Client: How does an antibody hold a site crowded with arginine and lysine, with only scattered nonpolar patches between the charges? My target is a HicA family toxin from a Bacteroidota type II toxin-antitoxin system.

Target: MVRHISNIPLTTFRKFLESKGLKIIRTRGGHEIWSRKDLHRPVVMQSHISPVPEFIVNQILKTIGSNREELGRFMNS

Starting antibody Fv: VH: EVQLQQSGAELVKPGASVKLSCTASGFTEDLVMTHWVKQRPEKGLEWIGRIERVYGWTKYDPKFQDKATITADTSSNTAYLQLSSLTSEDTAVYYCAGVDYLSKDYWGQGTTLTVSS VL: DIQMTQSPASLSASVGETVTITCRASGNINGSLAWYQQKQGKSPQLLVYNADTLGDGVPSRFSGSGSGTQYSLKINSLQPEDFGSYYCQHSYGTPVTFGGGTKLEIK

Predicted complex (target, then binder):
């Protein structure tokens, strides 16, 4: 059983964002930009870096109002 | 870079409506969201709402739901804040703030609205 | 609604000092907190978002920290351009609210 969620593949993290209701709104300068109806700020990540850097995962979770527990449940499902 | 230019000061009578504008120039394709913020000396800063520029999604503070309408015109790179049924409580400086795709903020210079009978 | 309690309301400090401004949320905001600087006569400027991420171009002498309901902005080695007003803002759900502000004055 994995208690910590680390080394998250980019493709997996994209699916997580989709499961949380986010949509990609544009790609620009090697970045992909995601948003959702309720977000105060956009979600930004590099479109070619895998695994997603852990500090980026943490920042995105804060932005979308999610947490490591939800991400862990998603990855174990 | 993005620069935001707001419309000029307004002096209006109670009961009227006003439409304030916020026009982006420079790399305007970089903007993702535009927020509106009210500032009164005794009340500090109040978030009014924002519009997401790609899908047009709006979100408001409930206190402003019946007071404010936020719109945008993509062809002119302009966001608008319309305020209705004006009272003296609406006298304030109004700021627009744009957020770009790298989460960088750009603020307009502010528009002073005075509601006076 | 989540209320932000910001302290102190005013603060006097000398160039070169280190200061800390705090914000307490009335409920958990899960790190969805920003700090803004507003110099007199100017619009606000973003310093920090998501509690601890510096905005683009913000000097490294600024740092944010905190979690849950308690958050701080620290300014190391104050410079003359740092004097002005500081506001926290949560963005955890609606309404988005600002703290009451902290006026940082040169001693």
């Amino acid at each position: 059983m994995v208690r910590h969620i680390s080394n998250i593949p980019l493709t997996t993290f994209r699916k997580f964002l989709e499961s949380k209701g986010l949509k990609i709104i544009r790609t620009r300068g090697g970045h992909e930009i995601w948003s959702r109806k309720d977000l105060h700020r956009p979600v930004v990540m590099q479109s070619h870096i895998s695994p997603v850097p852990e500090f980026i995962v943490n920042q995105i979770l804060k932005t979308i109002g999610s947490n490591r527990e939800e991400l862990g449940r998603f990855m174990n499902s | 870079e993005v620069q935001l230019q707001q419309s000029g000061a307004e002096l209006v009578k109670p009961g009227a409506s006003v439409k304030l504008s916020c026009t982006a120039s420079g790399f305007t394709e970089d903007l993702v969201m535009t927020h509106w913020v009210k500032q009164r000396p005794e009340k500090g800063l109040e978030w009014i709402g924002r519009i997401e520029r790609v899908y047009g999604w709006t979100k408001y503070d409930p206190k402003f739901q019946d007071k404010a309408t936020i719109t945008a015109d993509t062809s002119s790179n302009t966001a608008y804040l319309q305020l209705s049924s004006l009272t003296s409580e609406d006298t304030a400086v109004y700021y627009c703030a744009g957020v770009d795709y790298l989460s960088k903020d750009y603020w307009g210079q502010g528009t002073t609205l005075t509601v006076s009978s | 609604d989540i209320q932000m309690t910001q302290s102190p309301a005013s603060l006097s400090a000398s160039v070169g000092e280190t200061v800390t401004i705090t914000c307490r949320a009335s409920g958990n905001i899960n790190g969805s907190l920003a700090w803004y600087q507003q110099k007199q006569g100017k619009s606000p400027q973003l310093l920090v978002y998501n509690a601890d991420t510096l905005g683009d171009g913000v000097p490294s002498r600024f740092s944010g920290s905190g979690s849950g309901t308690q958050y701080s902005l620290k300014i190391n080695s104050l410079q003359p351009e740092d004097f002005g007003s500081y506001y926290c803002q949560h963005s955890y759900g609606t309404p988005v609210t600002f703290g009451g502000g902290t006026k940082l004055e040169i001693k």

Consultant: It must repay the cost of stripping water from those charges. All structures and outcomes here are computed, with predictions rather than assays deciding each verdict. Numbering runs sequentially along each chain, and residues without a heavy-chain or light-chain label are the target's. Each trial is compared with the baseline, the best design so far.

Client: Heavy-chain D30 pairs with target R28, heavy-chain V32 touches I25 and P42, and light-chain D52 pairs with K62. Would heavy-chain D30N and V32R with light-chain D52Y lose grip?

Consultant: Yes, the predicted grip loosens greatly. No reliable pose emerges, so contacts cannot explain it, but removing two acids and adding arginine plausibly suits a basic surface poorly.

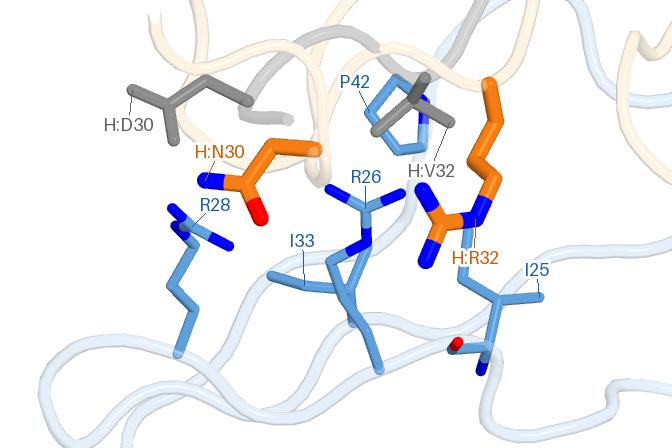
Heavy-chain V32R and D30N laid onto the earlier pose, with old side chains gray, new ones orange, and target I25, R28 and P42 blue. Dashes in these pictures mark polar contacts in a single prediction; the text counts only contacts that most of the models share.

Client: Heavy-chain M33 lies against target L39 through P42, heavy-chain S103 hydrogen-bonds to R41, and light-chain V96 touches H40. What do heavy-chain M33F and S103N with light-chain V96L do?

Consultant: They strengthen predicted binding and enter the baseline. All three keep their partners, the asparagine also reaches P42, and heavy-chain R50 gains a hydrogen bond to H40. Larger side chains probably fit this loop more snugly, though none earns sole credit.

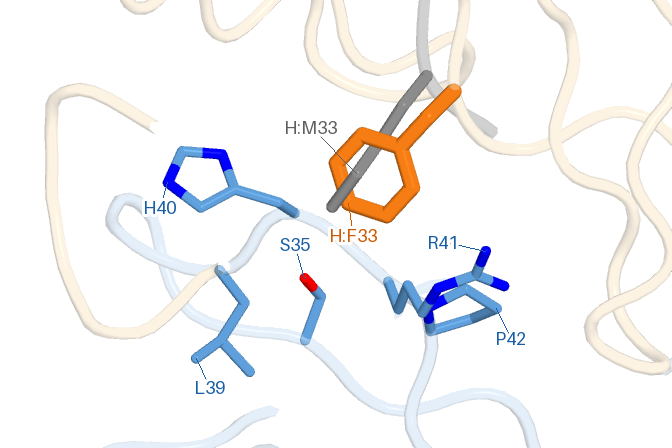
Heavy-chain M33F beside target L39, H40, R41 and P42.

Client: Heavy-chain Y101 rests on target R28, H31 and I33, while light-chain G31 grazes K62. Should I expect a boost from heavy-chain Y101D with light-chain G31R?

Consultant: No, expect a decline. The aspartate forms salt bridges with R26 and R28, but the arginine sits near K62, and light-chain hydrogen bonds to K62 and S66 disappear. Repulsion and lost ring packing may outweigh the new pairs.

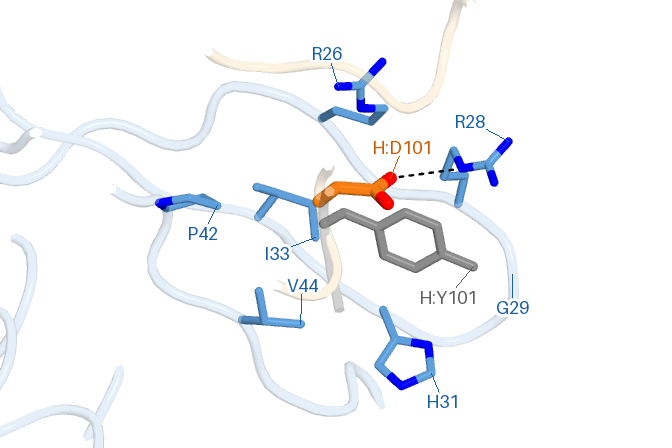
Heavy-chain Y101D among target R26, R28, H31 and I33.

Client: Do heavy-chain Y101F and D105N improve or worsen binding? The first alters that same ring, and the second replaces an acid paired with target R41.

Consultant: They worsen it greatly in the prediction. Phenylalanine packs against H31, I33 and V44, but R41 loses its salt bridge and a backbone hydrogen bond from heavy-chain N103. I suspect the missing charge, though the lost hydroxyl could contribute.

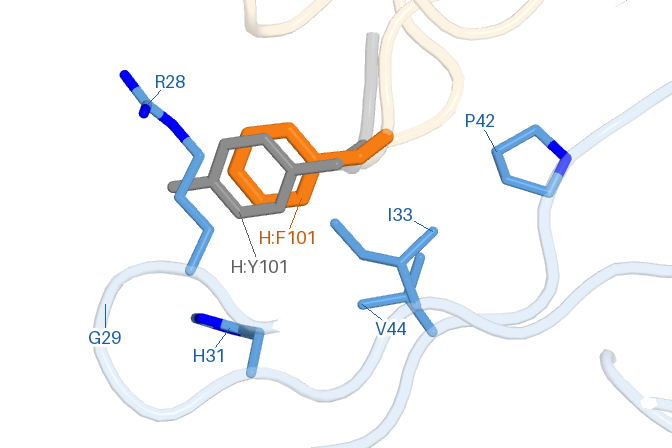
Heavy-chain Y101F near target H31, I33 and V44.

Client: Heavy-chain Y55 touches target I25, heavy-chain N103 holds R41 and P42, and the backbone of light-chain G93 bonds to H40. Would heavy-chain Y55E and N103S with light-chain G93S lose grip?

Consultant: Yes, the modelled grip loosens sharply. Glutamate pairs with K23, but heavy-chain S103 keeps only its backbone bond to R41, and light-chain S93 and T94 let go of H40. Disturbing that loop's contacts may cost more than the salt bridge returns.

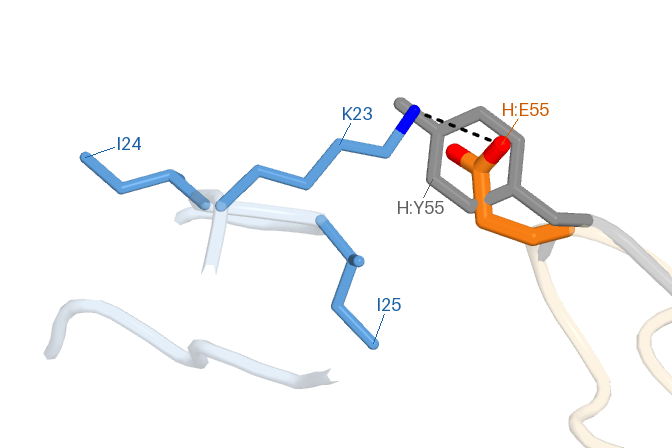
Heavy-chain Y55E beside target K23, I24 and I25.

Client: Heavy-chain L102 leans on target H31, and light-chain D52 pairs with K62. What do heavy-chain L102A and light-chain D52M do?

Consultant: They weaken predicted binding severely, leaving no trustworthy pose to interpret. Both trials removing light-chain D52 fare badly, hinting that its charge matters, although neither isolates it.

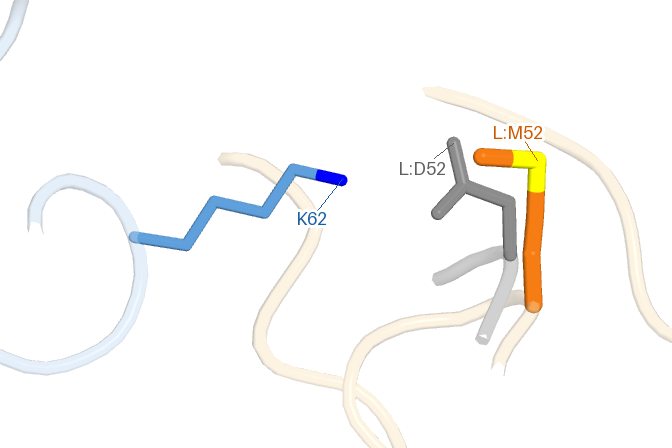
Light-chain D52M with target K62.

Client: Heavy-chain E29 pairs with target R28 and bonds through its backbone to R26. Should I expect a boost from heavy-chain E29F and N103S, the latter again beside R41 and P42?

Consultant: No, expect essentially no change, so the baseline stays. Phenylalanine finds no lasting partner, but heavy-chain D30 picks up R26, perhaps compensating. Here the serine retains the asparagine's contacts.

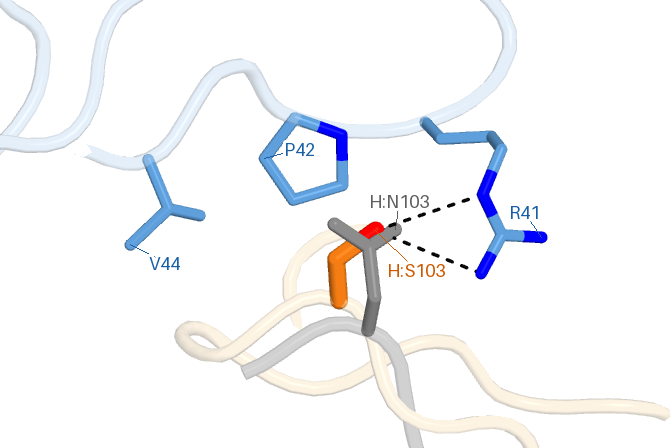
Heavy-chain N103S near target R41, P42 and V44.

Client: Heavy-chain F33 covers target L39 through P42, heavy-chain V99 touches R41, and light-chain G31 skims K62. Do heavy-chain F33M and V99T with light-chain G31Y improve or worsen binding?

Consultant: They worsen computed binding greatly. Methionine holds only H40, and threonine scarcely reaches R41 and P42. Tyrosine meets K62, but light-chain hydrogen bonds to K62 and S66 vanish, as they do with arginine there. Thinner loop packing and crowding at the former glycine may both contribute.

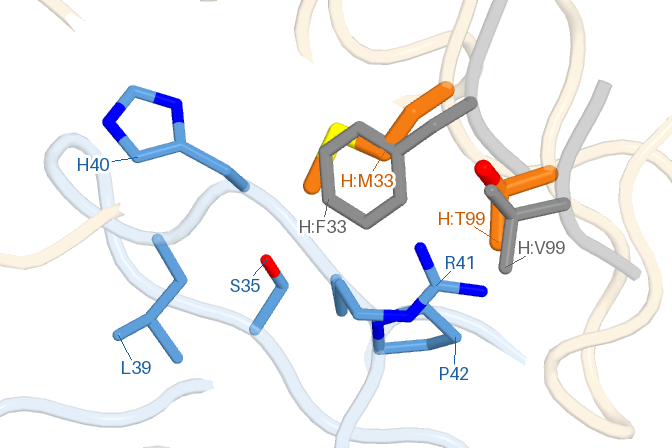
Heavy-chain F33M and V99T around target L39 through P42.

Client: Light-chain S32 bonds to the backbone of target K62, and light-chain L96 touches H40. Would light-chain S32F and L96V lose grip?

Consultant: Yes, the predicted grip is far looser. Valine still touches H40, and phenylalanine spreads over K62, T63 and G65, but hydrogen bonds to Q59, K62 and S66 are lost. The ring probably disrupts a close polar fit.

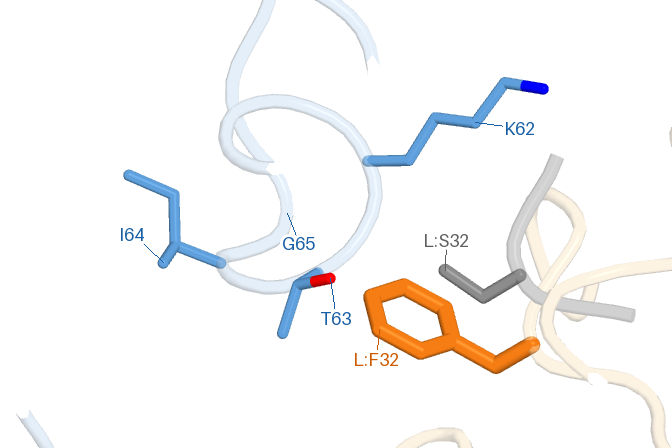
Light-chain S32F beside target K62, T63 and G65.

Client: Heavy-chain Y55 sits on target I25, and light-chain N30 bonds to the S66 backbone. What do heavy-chain Y55K and light-chain N30K do?

Consultant: They strengthen modelled binding and join the baseline. Heavy-chain K55 still touches I25, presumably through its hydrocarbon stem, light-chain K30 brushes K62 and G65, and light-chain Y49 settles against R41. These contacts don't clearly explain the gain.

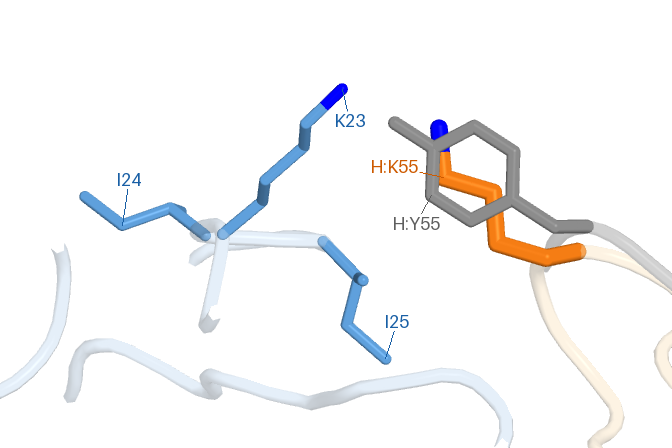
Heavy-chain Y55K near target K23, I24 and I25.

Client: Light-chain A51 has no stable contact, and light-chain Y92 rests on target G65. Should I expect a boost from light-chain A51S and Y92I?

Consultant: Yes, a boost is predicted, and both carry forward. The new serine hydrogen-bonds to K62, while isoleucine only grazes K62 and G65. That added bond may help, though light-chain S32 and T94 lose theirs, leaving the cause uncertain.

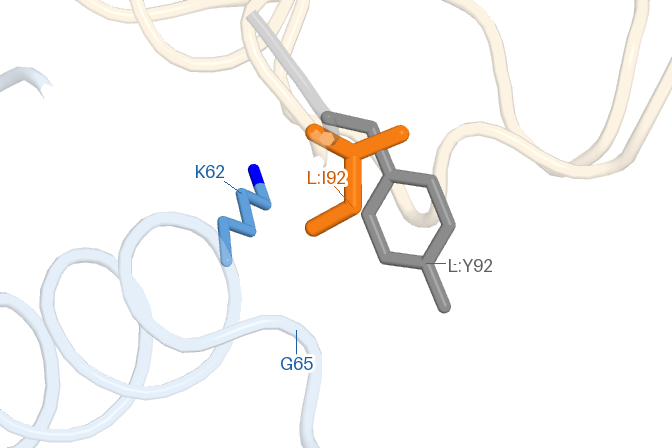
Light-chain Y92I beside target K62 and G65.

Client: Heavy-chain R53 sits near the like charge of target R26, and heavy-chain V99 touches R41. Do heavy-chain R53I and V99I improve or worsen binding?

Consultant: They improve predicted binding, giving a new baseline. Heavy-chain I53 makes no persistent contact, while heavy-chain I99 reaches both R41 and P42. Relieved repulsion and fuller packing are both plausible reasons.

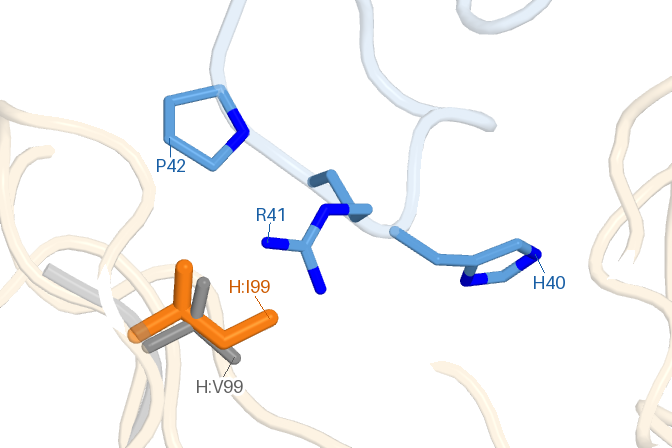
Heavy-chain V99I with target H40, R41 and P42.

Client: Heavy-chain F33 spans target L39 through P42, and heavy-chain D100 just brushes P42. Would heavy-chain F33S and D100V lose grip?

Consultant: Yes, the computed grip loosens greatly. Serine hardly reaches H40, and valine stays at the edge of P42. Losing the ring's broad contact is the likelier cause.

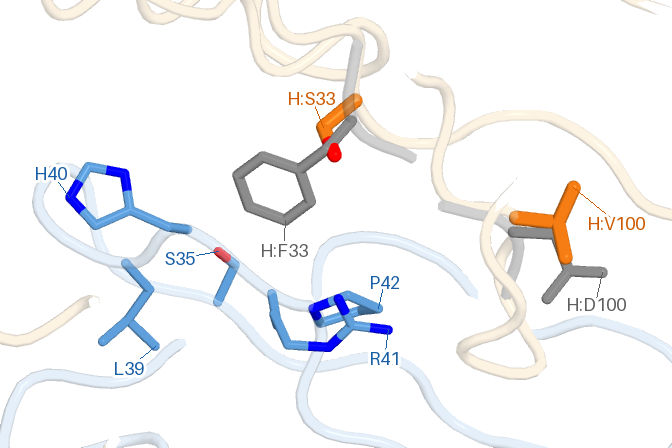
Heavy-chain F33S and D100V near target L39 through P42.

Client: Heavy-chain W57 covers target S35, R36 and K37, and light-chain L96 meets H40. What do heavy-chain W57E and light-chain L96S do?

Consultant: Nothing notable; predicted binding holds steady, and the baseline stays. Glutamate keeps only K37, and serine grazes H40. New contacts from heavy-chain E52 to I25 and light-chain S91 to H40 may compensate.

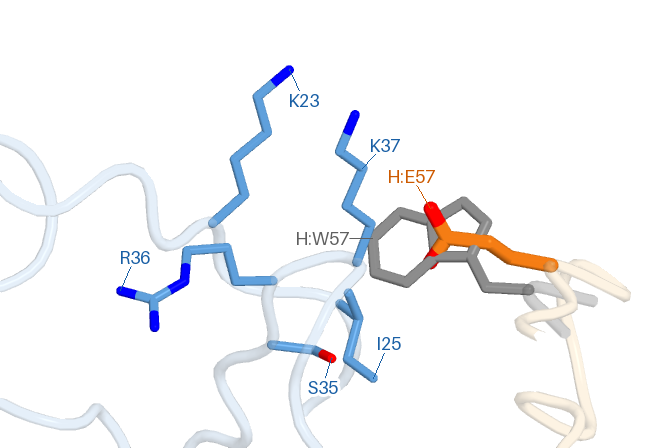
Heavy-chain W57E beside target S35, R36 and K37.

Client: Light-chain K30 now touches target G65 and bonds to its backbone, while heavy-chain F33 covers L39 through P42. Should I expect a boost from heavy-chain F33R with light-chain K30R?

Consultant: No, expect a steep decline. Heavy-chain R33 bonds to the K37 and L39 backbones, and light-chain R30 adds a salt bridge to E70. But H40 loses its bond with heavy-chain H35 and its packing against heavy-chain W47, suggesting that arginine unsettles the pocket around it.

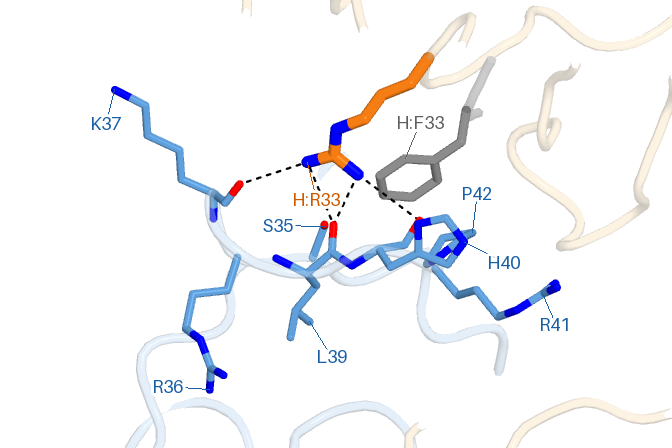
Heavy-chain F33R among target K37, L39 and H40.

Client: Heavy-chain R50 bonds to target H40 and the K37 and L39 backbones, and heavy-chain W57 lies over S35 through K37. Do heavy-chain R50L and W57D improve or worsen binding?

Consultant: They worsen modelled binding sharply. Leucine merely touches H40, and aspartate finds no steady partner. Since glutamate appears tolerable at heavy-chain position 57, the arginine's lost hydrogen bonds are my main suspect.

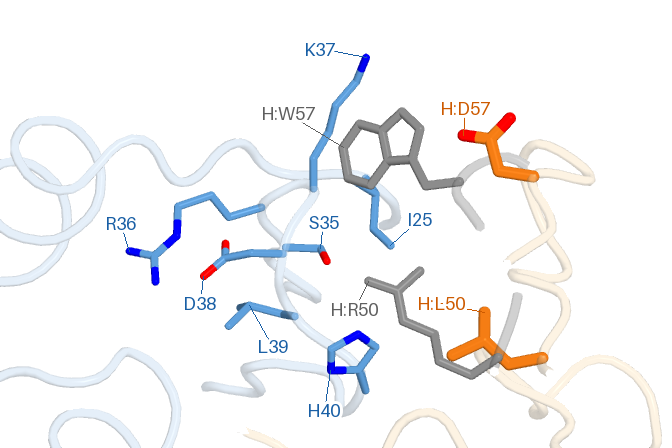
Heavy-chain R50L and W57D near target K37, L39 and H40.

Client: Heavy-chain V32 touches target I33 and P42, heavy-chain W57 covers S35 through K37, and heavy-chain N103 holds R41 and P42. Would heavy-chain V32L, W57D and N103Y lose grip?

Consultant: Yes, the predicted grip loosens. Leucine keeps the same partners, aspartate skims K37, and tyrosine leaves R41, packing against P42 and V44 and bonding to the V44 backbone. Losing the R41 bonds, the tryptophan's packing or both could explain it.

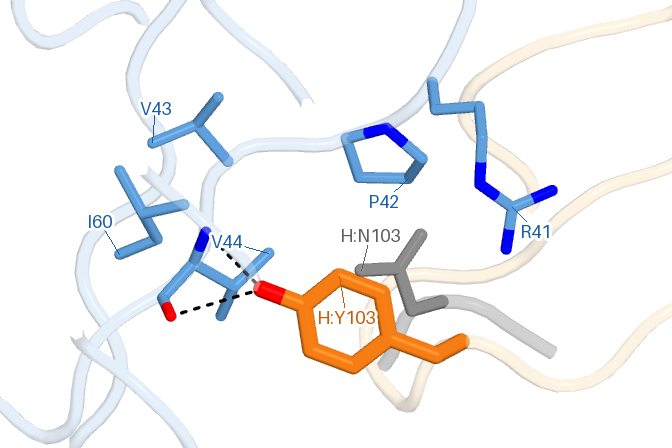
Heavy-chain N103Y beside target R41, P42 and V44.

Client: Which design comes out best?

Consultant: The one carrying heavy-chain M33F, R53I, Y55K, V99I and S103N with light-chain N30K, A51S, Y92I and V96L. It is predicted to bind far better than the start, with a confidently modelled interface.

Its sequence: VH: EVQLQQSGAELVKPGASVKLSCTASGFTEDLVFTHWVKQRPEKGLEWIGRIEIVKGWTKYDPKFQDKATITADTSSNTAYLQLSSLTSEDTAVYYCAGIDYLNKDYWGQGTTLTVSS VL: DIQMTQSPASLSASVGETVTITCRASGNIKGSLAWYQQKQGKSPQLLVYNSDTLGDGVPSRFSGSGSGTQYSLKINSLQPEDFGSYYCQHSIGTPLTFGGGTKLEIK

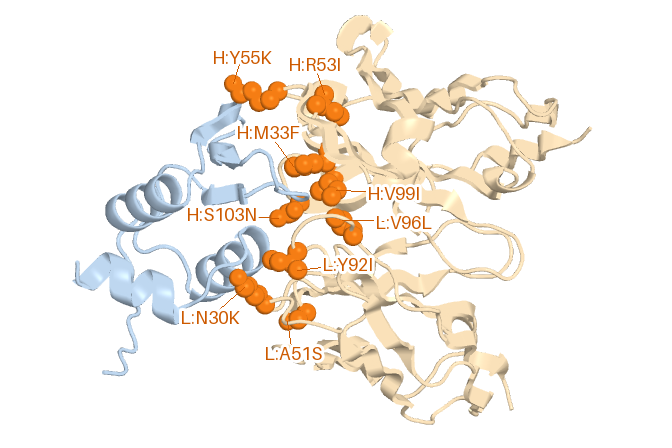
The final complex, with the target pale blue, the binder pale orange and side chains that differ from the start as orange spheres.

Client: What does this target want from a binder?

Consultant: The predictions favor enclosing its loop from L39 to P42. That means an aromatic ring at heavy-chain 33, a branched nonpolar side chain at heavy-chain 99, hydrogen bonds from heavy-chain H35 and R50, and a compact polar residue at heavy-chain 103. They also favor well-placed acids, with heavy-chain D105 facing R41, heavy-chain D30 facing R28 and light-chain D52 facing K62. Around K62, they prefer small residues such as light-chain G31, S32 and S51.

They disfavor replacing that ring, removing those acids, crowding K62, or placing arginine beside K62 or R26. Charge seems to matter locally, since extra salt bridges guarantee nothing and added lysines can be accommodated. Because the substitutions come in groups, each of these preferences remains an inference.